# Nanobody contacts on a helical face of TOM20

The target is the mitochondrial import receptor subunit TOM20 homolog: MIGLPDLKDVEAVQKFFLEEVQLGEELLARGDYEKGVDHLSNAVSVCGQPQQLLQVLQQTLPHPVFQMLIQRLPAVRQRFLAGMTAQNLVEDDVE

The starting nanobody is: QVQLVESGGGLVQTGDSLRLSCAASGRSLSDYYVGWFRQAPGKERELVAAILGRLGFAYYADFAKGRFTISRDNAKNMLYLRMSSLKPEDTAVYYCAAKDPSRRGFGAEDFAYWGQGTQVTVSS

Modelled complex:
């Protein structure tokens, strides 16, 4: 579904996180709340300190947009967990 | 377009605190994504912390979490990095940097504007 970074590569995860926050913010600024929330949900799902990010988002987003983000987080986190499992199964023999 | 000048570096001891300042001129820092990088001898520049866009979220590299605080004062056009519990591993030249909001990425190659750097040396 989404292009996952190599979750064992700290720099790749950092790059993914920062780019998703940037893209999410830009889409929200253009009024594309659905796509913006999707990207911000990805960012929260790989964030090492998601509580701090969620607190900022709660304070800065319109309430309905923040609720949309909260509603999507469980599904997004499940996709990342499934992707991490798939990466572990094939990481040594990827061709 | 934007000009950046760092200050506040120096020689300190392990455990000390230090505040770096970055004065911007020519353009407002609010027009850019801004952050701090550092470069230790023989290493590449690495992101220390950044302020993410209109959200104002402060992002920190793992080594900085809990010890460093980035902040921005838009009225004074200043960016700061307060460093505490400094370690010898923190010894580096610290750079203030800014990038266009349209540029994707937060690697050193993605930032177009740089200060000249300020040396921080942490002795044991």
């Amino acid at each position: 579904m989404i292009g996952l970074p190599d979750l064992k590569d700290v720099e790749a995860v950092q790059k993914f996180f920062l780019e998703e926050v940037q893209l999410g913010e830009e889409l929200l600024a253009r009024g594309d709340y659905e796509k913006g929330v999707d990207h911000l949900s990805n960012a929260v799902s790989v964030c090492g300190q998601p509580q701090q990010l969620l607190q900022v988002l709660q304070q800065t987003l319109p309430h309905p947009v923040f609720q949309m983000l909260i509603q999507r987080l469980p599904a997004v986190r499940q996709r990342f967990l499934a992707g991490m499992t798939a990466q572990n199964l094939v990481e040594d023999d990827v061709e | 377009q934007v000009q950046l000048v760092e200050s506040g570096g120096g020689l300190v001891q392990t455990g000390d605190s230090l505040r770096l300042s970055c004065a911007a001129s020519g353009r407002s820092l609010s027009d850019y994504y801004v952050g701090w990088f550092r470069q230790a001898p023989g290493k590449e520049r690495e992101l220390v912390a950044a302020i993410l866009g209109r959200l104002g979220f402060a992002y920190y590299a793992d080594f900085a979490k809990g010890r460093f605080t980035i902040s921005r004062d838009n009225a004074k056009n200043m960016l700061y990095l307060r460093m505490s519990s400094l370690k010898p591993e923190d010894t580096a030249v610290y750079y203030c940097a800014a990038k266009d909001p349209s540029r994707r990425g937060f690697g050193a190659e993605d930032f177009a504007y740089w200060g000249q750097g300020t040396q921080v040396t942490v002795s044991s």

The site is helical. Target residues F17, L18, V21, L53, V56 and L57 form a hydrophobic patch, bordered by the polar Q14, Q22, E25, E26 and Q52. The nanobody covers the patch mainly with CDR2, while CDR1 and CDR3 meet the polar edge around Q22.

All structures and effects on binding described here come from computation, not experiment. Numbering is sequential along each chain, with no antibody scheme applied. Each round modifies the template, meaning the best design so far, and is compared with it. Substitutions are always in the binder.

## The CDR3 backbone and the target's Q14 edge

Round 1 makes R103A in CDR3, which is expected to leave affinity about the same. Both arginine and alanine hydrogen bond to target Q22 through the backbone, so the long charged side chain appears dispensable. The starting design remains the template.

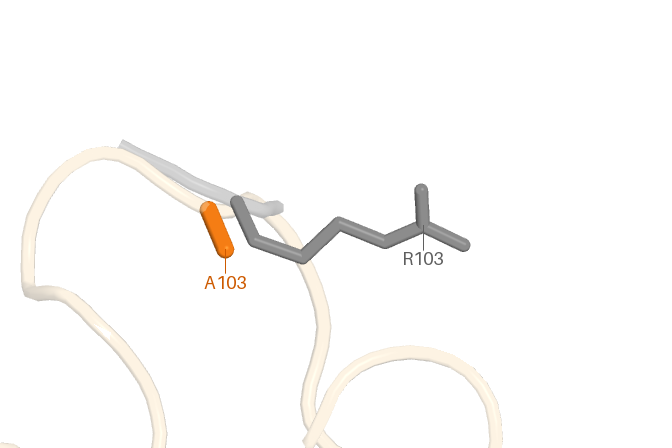
R103A is shown with the old side chain in gray and the new in orange; target residues, blue in these close-ups, are too distant to appear here. These views use one predicted model apiece and draw its polar contacts as dashes; the discussion ignores those that don't recur across predictions.

Round 2 combines A58R, Y59W and D100E, and is expected to enhance affinity. Binder positions 58 and 100 make no steady target contact before or after. In CDR2, W59 gives up the tyrosine's hydrogen bond to target Q14 but still packs against Q14, F17 and L18. The broader ring may cover this surface better, though its contribution is not isolated. All three substitutions enter the template.

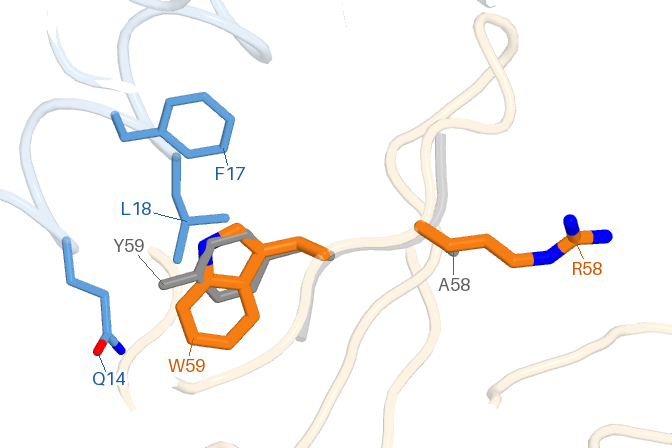
Y59W and A58R are shown with target Q14, F17 and L18.

## The hydrophobic patch and its polar rim

The Y33R, R54D and F57H substitutions of round 3 are expected to reduce affinity. The model cannot place this variant reliably, so only the old contacts offer clues. Binder Y33 and the R54 backbone hydrogen bond to target E25, and F57 rests on target F17, L53 and V56. An aspartate near E25 could be repelled, and histidine is a smaller, more polar cover for the patch. The template is kept.

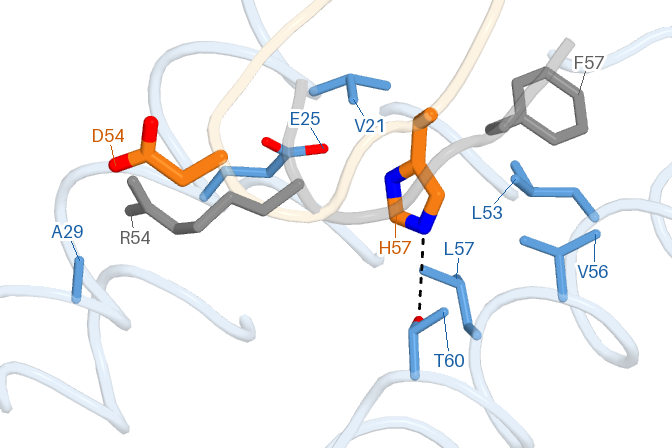
F57H and R54D are shown with target residues including V21, E25, L53 and V56.

Round 4 brings Y33N, F57Y and R104K, again with an expected reduction in affinity. Binder N33 hydrogen bonds to target Q22 but loses the tyrosine's bond to E25. Y57 keeps target F17 and L53, while V56 is now met by binder L55. Position 104 stays at the fringe of the interface. The lost E25 bond is a plausible cost, but the effects cannot be separated, and none of the substitutions is retained.

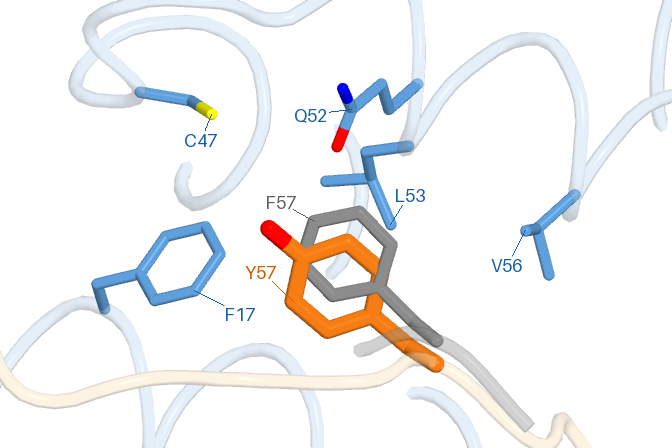
F57Y is shown with target F17, C47, Q52, L53 and V56.

In round 5, F57A, R103N and F106Y are expected to reduce affinity sharply, and no dependable binding geometry emerges. Alanine removes the ring that covers the patch, while tyrosine adds a hydroxyl where binder F106 lies against target L18 and Q22. Given round 1, losing the arginine seems the least likely cause. The template stands.

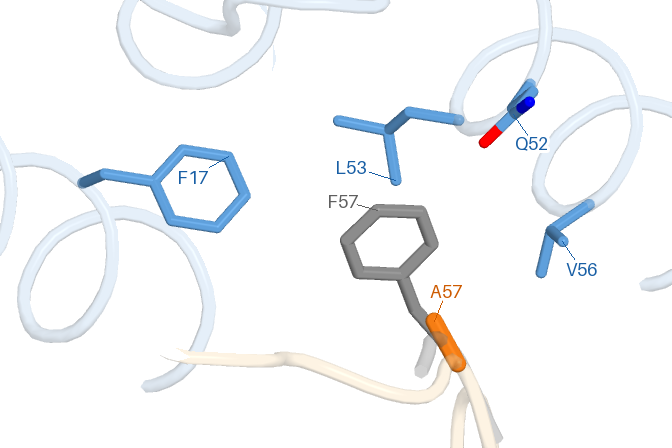
F57A is shown with target F17, Q52, L53 and V56.

Round 6 pairs L52F with F57L, and a large drop in affinity is expected. In the template, binder L52 touches target L18 and V21, next to the surface under F57. The pair effectively moves a ring from one position to the other, leaving the complex too uncertain to show which change matters. It is set aside.

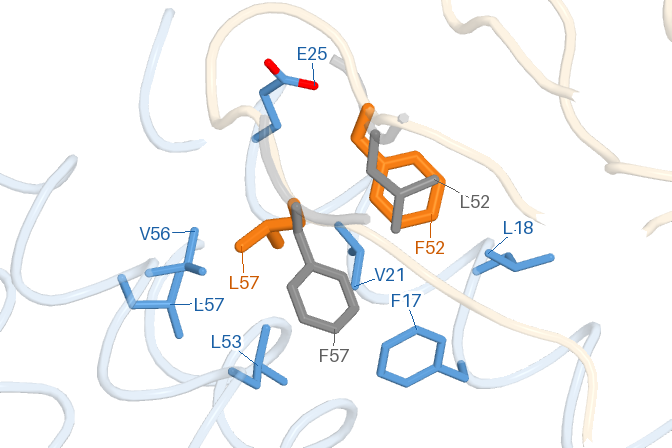
F57L and L52F are shown with target residues including F17, L18, V21 and L53.

F57S and R104P, in round 7, are expected to reduce affinity greatly, with no trustworthy model of the complex. Serine is a small, polar replacement for a ring lying on hydrophobic residues. Binder R104 only grazes target Q22 and L23, but proline could distort CDR3. Neither is kept.

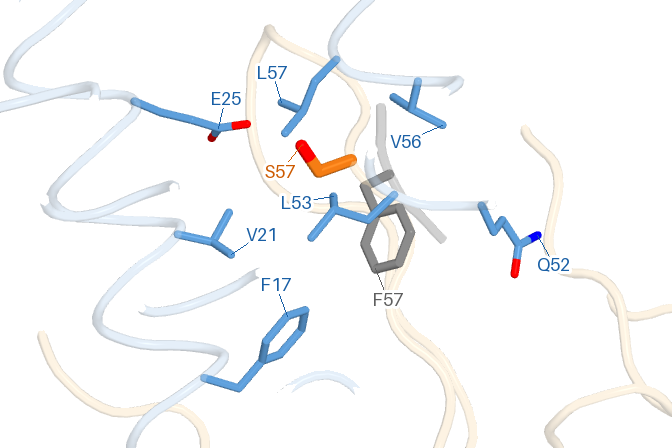
F57S is shown with target residues including F17, L53, V56 and L57.

Round 8 introduces F57V, R104E and G105A, and is likewise expected to reduce affinity severely. The binder's placement is again unresolved. Valine is hydrophobic but may be too short to span the patch. The other substitutions reverse a charge and restrict a glycine close to target E19 and Q22, so they may share the cost. The template is unchanged.

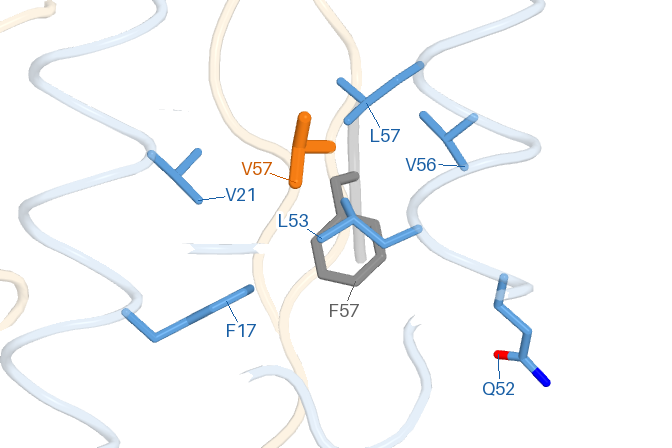
F57V is shown with target residues including F17, V21, L53 and V56.

## CDR3 and the contacts around target Q22 and E25

Round 9 tests S102G, with essentially no change in affinity expected. Binder S102 has no steady contact, whereas glycine forms a backbone hydrogen bond to target E26. Extra flexibility or the cost of displacing water may offset the new bond. The template keeps its serine.

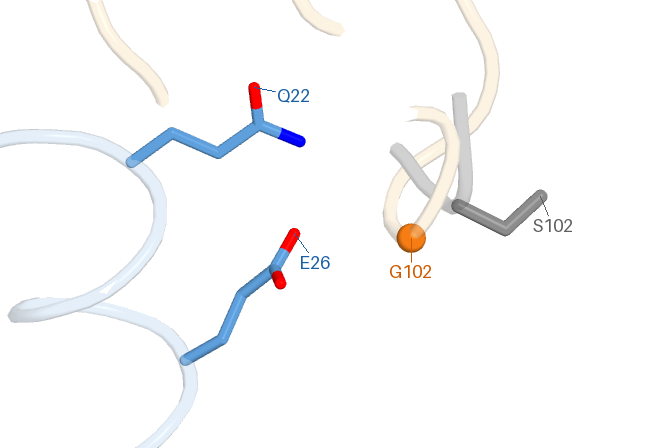
S102G is shown with target Q22 and E26.

Together, F57Y and P101R in round 10 are expected to enhance affinity. Binder Y57 preserves the packing on target F17, L53 and V56 and also reaches Q52, a polar neighbor that may suit its hydroxyl. R101 keeps the proline's backbone hydrogen bond to target Q22 and brings positive charge toward an acidic region, though no salt bridge appears. Neither earns the credit alone, especially as F57Y was also part of round 4. Both join the template.

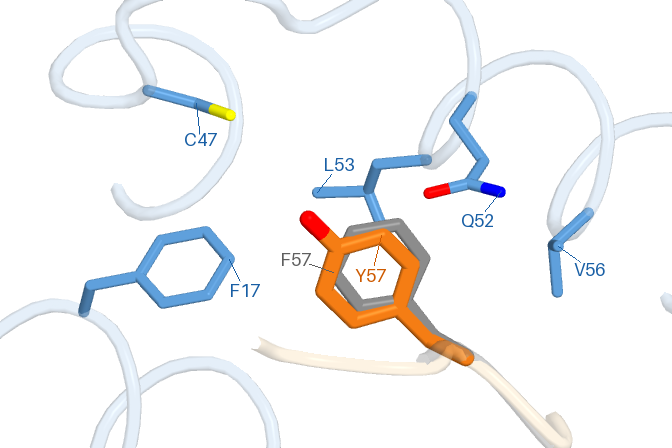
F57Y is shown with target F17, C47, Q52, L53 and V56.

Round 11 applies Y33R and L55I, which are expected to reduce affinity substantially. Binder R33 forms a salt bridge to target E25, replacing the tyrosine's hydrogen bond and giving up its packing on Q22. I55 still touches target L57 but loses both the packing and the backbone bond to E25, perhaps because branching near the backbone shifts the loop. The backbone bond from binder G105 to target Q22 also disappears. The salt bridge apparently cannot repay these losses, and the template stays.

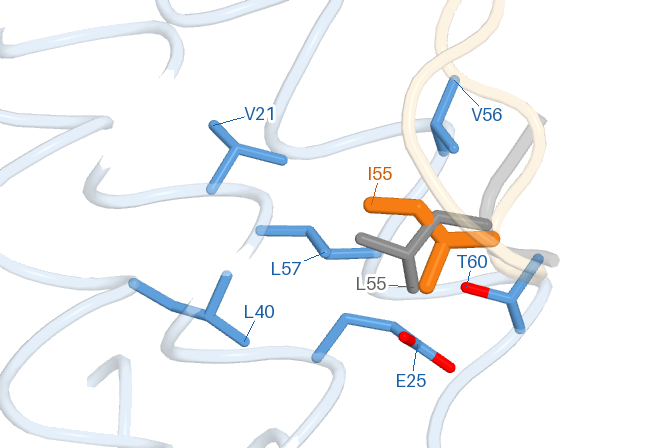
L55I is shown with target residues including V21, E25, L40 and L57.

For round 12, with Y33L, G105S and F106V, the expectation is a steep reduction in affinity. No reliable arrangement is found. All three original residues engage target Q22, Y33 and F106 by packing and G105 through its backbone, so the set probably dismantles its surroundings. Leucine also cannot reproduce the tyrosine's bond to target E25. The set is discarded.

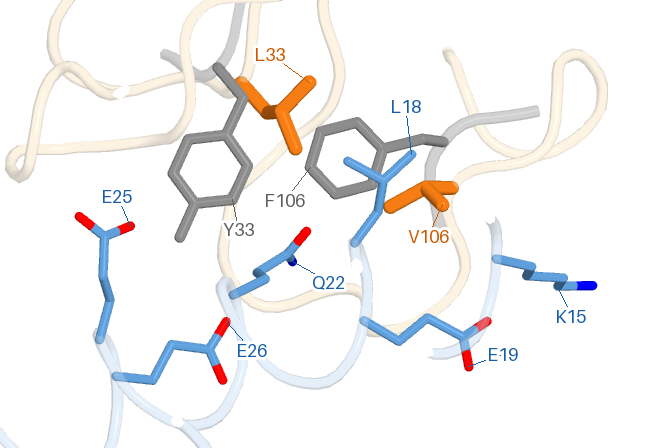
F106V and Y33L are shown with target residues including L18, Q22, E25 and E26.

## Side-chain shape in CDR2 and CDR3

Round 13 makes Y57K alone, and is expected to reduce affinity drastically. The model offers no credible placement, but lysine would put a flexible, charged chain where a ring covers target F17, L53 and V56. The tyrosine stays.

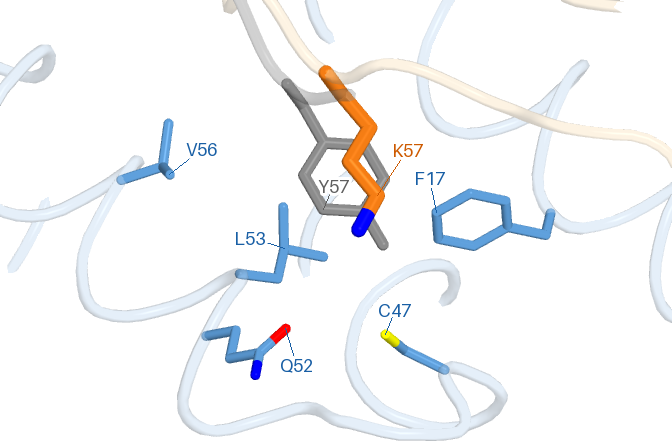
Y57K is shown with target F17, C47, Q52, L53 and V56.

Y57L, in round 14, is also expected to reduce affinity greatly, and again leaves the geometry uncertain. Leucine is uncharged and nonpolar, so hydrophobicity alone seems insufficient: this part of the target probably needs the breadth and flatness of a ring. The template is retained.

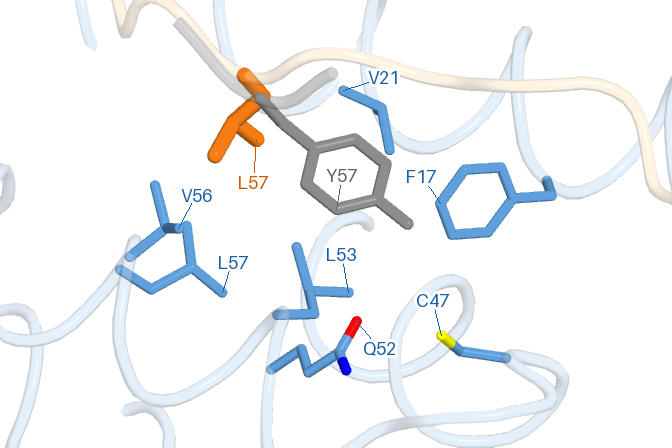
Y57L is shown with target residues including F17, V21, L53 and V56.

Round 15 makes L52F alone, and a large enhancement of affinity is expected. Binder F52 keeps the leucine's contacts with target L18 and V21 and extends to Q22 and E25, apparently filling space between the patch and its polar rim. With round 14, this suggests that the loss in round 6 came from removing the ring at binder position 57. F52 enters the template.

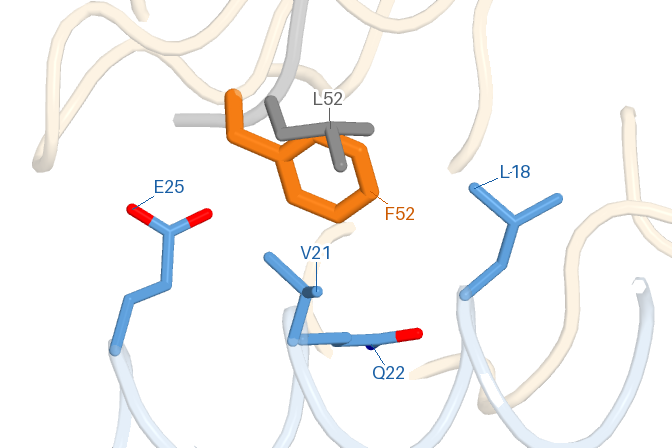
L52F is shown with target L18, V21, Q22 and E25.

In round 16, G105R is expected to reduce affinity markedly. The glycine's backbone bond to target Q22 is lost, the arginine lies near the like charge of target K15, and binder F52 loses contact with target E25. Repulsion and a displaced loop are both plausible causes. Glycine is kept.

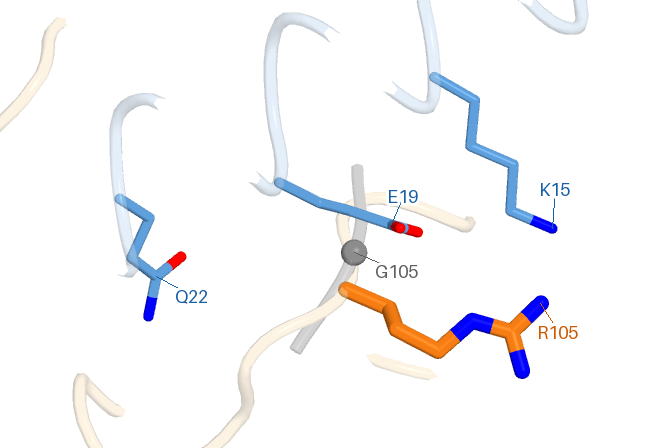
G105R is shown with target K15, E19 and Q22.

Round 17 combines Y57I and R101A, with a strong reduction in affinity expected. Binder I57 keeps target L53 but trades F17 and Q52 for V21 and L57, while A101 preserves the backbone bond to Q22. Elsewhere, binder L55 gains contact with target L40, and binder D62 bonds to target Q14. However, binder Y33 loses its bond to target E26, and binder F52 and R54 stop packing on E25. The nanobody seems to shift without the ring, although R101A may contribute. Neither substitution is adopted.

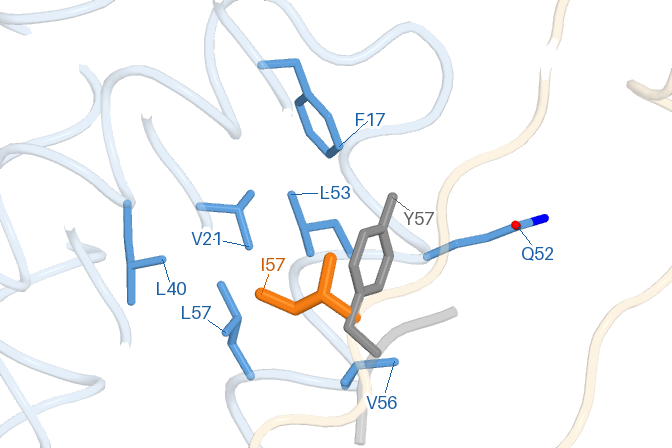
Y57I is shown with target residues including F17, V21, L53 and L57.

## What the target asks of a binder

The best design, from round 15, carries L52F, F57Y, A58R, Y59W, D100E and P101R. Its interface is confidently modelled, and its affinity is expected to be far higher than that of the starting nanobody.

Its sequence is: QVQLVESGGGLVQTGDSLRLSCAASGRSLSDYYVGWFRQAPGKERELVAAIFGRLGYRWYADFAKGRFTISRDNAKNMLYLRMSSLKPEDTAVYYCAAKERSRRGFGAEDFAYWGQGTQVTVSS

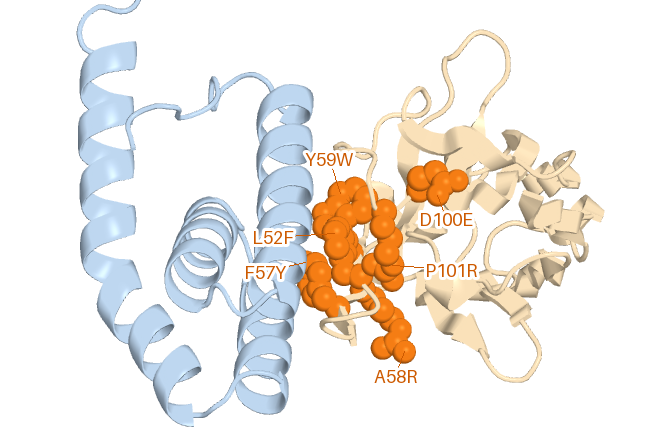
The whole final complex is shown with the target in pale blue, the binder in pale orange and the side chains that differ from the start as orange spheres.

The predictions favor aromatic CDR2 side chains across the hydrophobic patch. The clearest cases are binder F52, bridging target L18 and V21 to Q22 and E25, and tyrosine or phenylalanine at binder position 57, covering target F17 and L53. Binder W59 suits the Q14 end, though it was introduced only in combination.

At the rim, they favor keeping binder Y33 against target Q22, E25 and E26, binder F106 against target L18 and Q22, and the backbone bonds from binder R54 and L55 to target E25. Evidence for these residues comes from their contacts and from combined substitutions. CDR3 holds target Q22 largely through its backbone, with glycine favored at binder position 105 and some freedom at 102 and 103.

The predictions argue against small, aliphatic or charged residues at binder position 57, a bulky positive residue at 105 near target K15, and trading established packing and backbone bonds for a new salt bridge.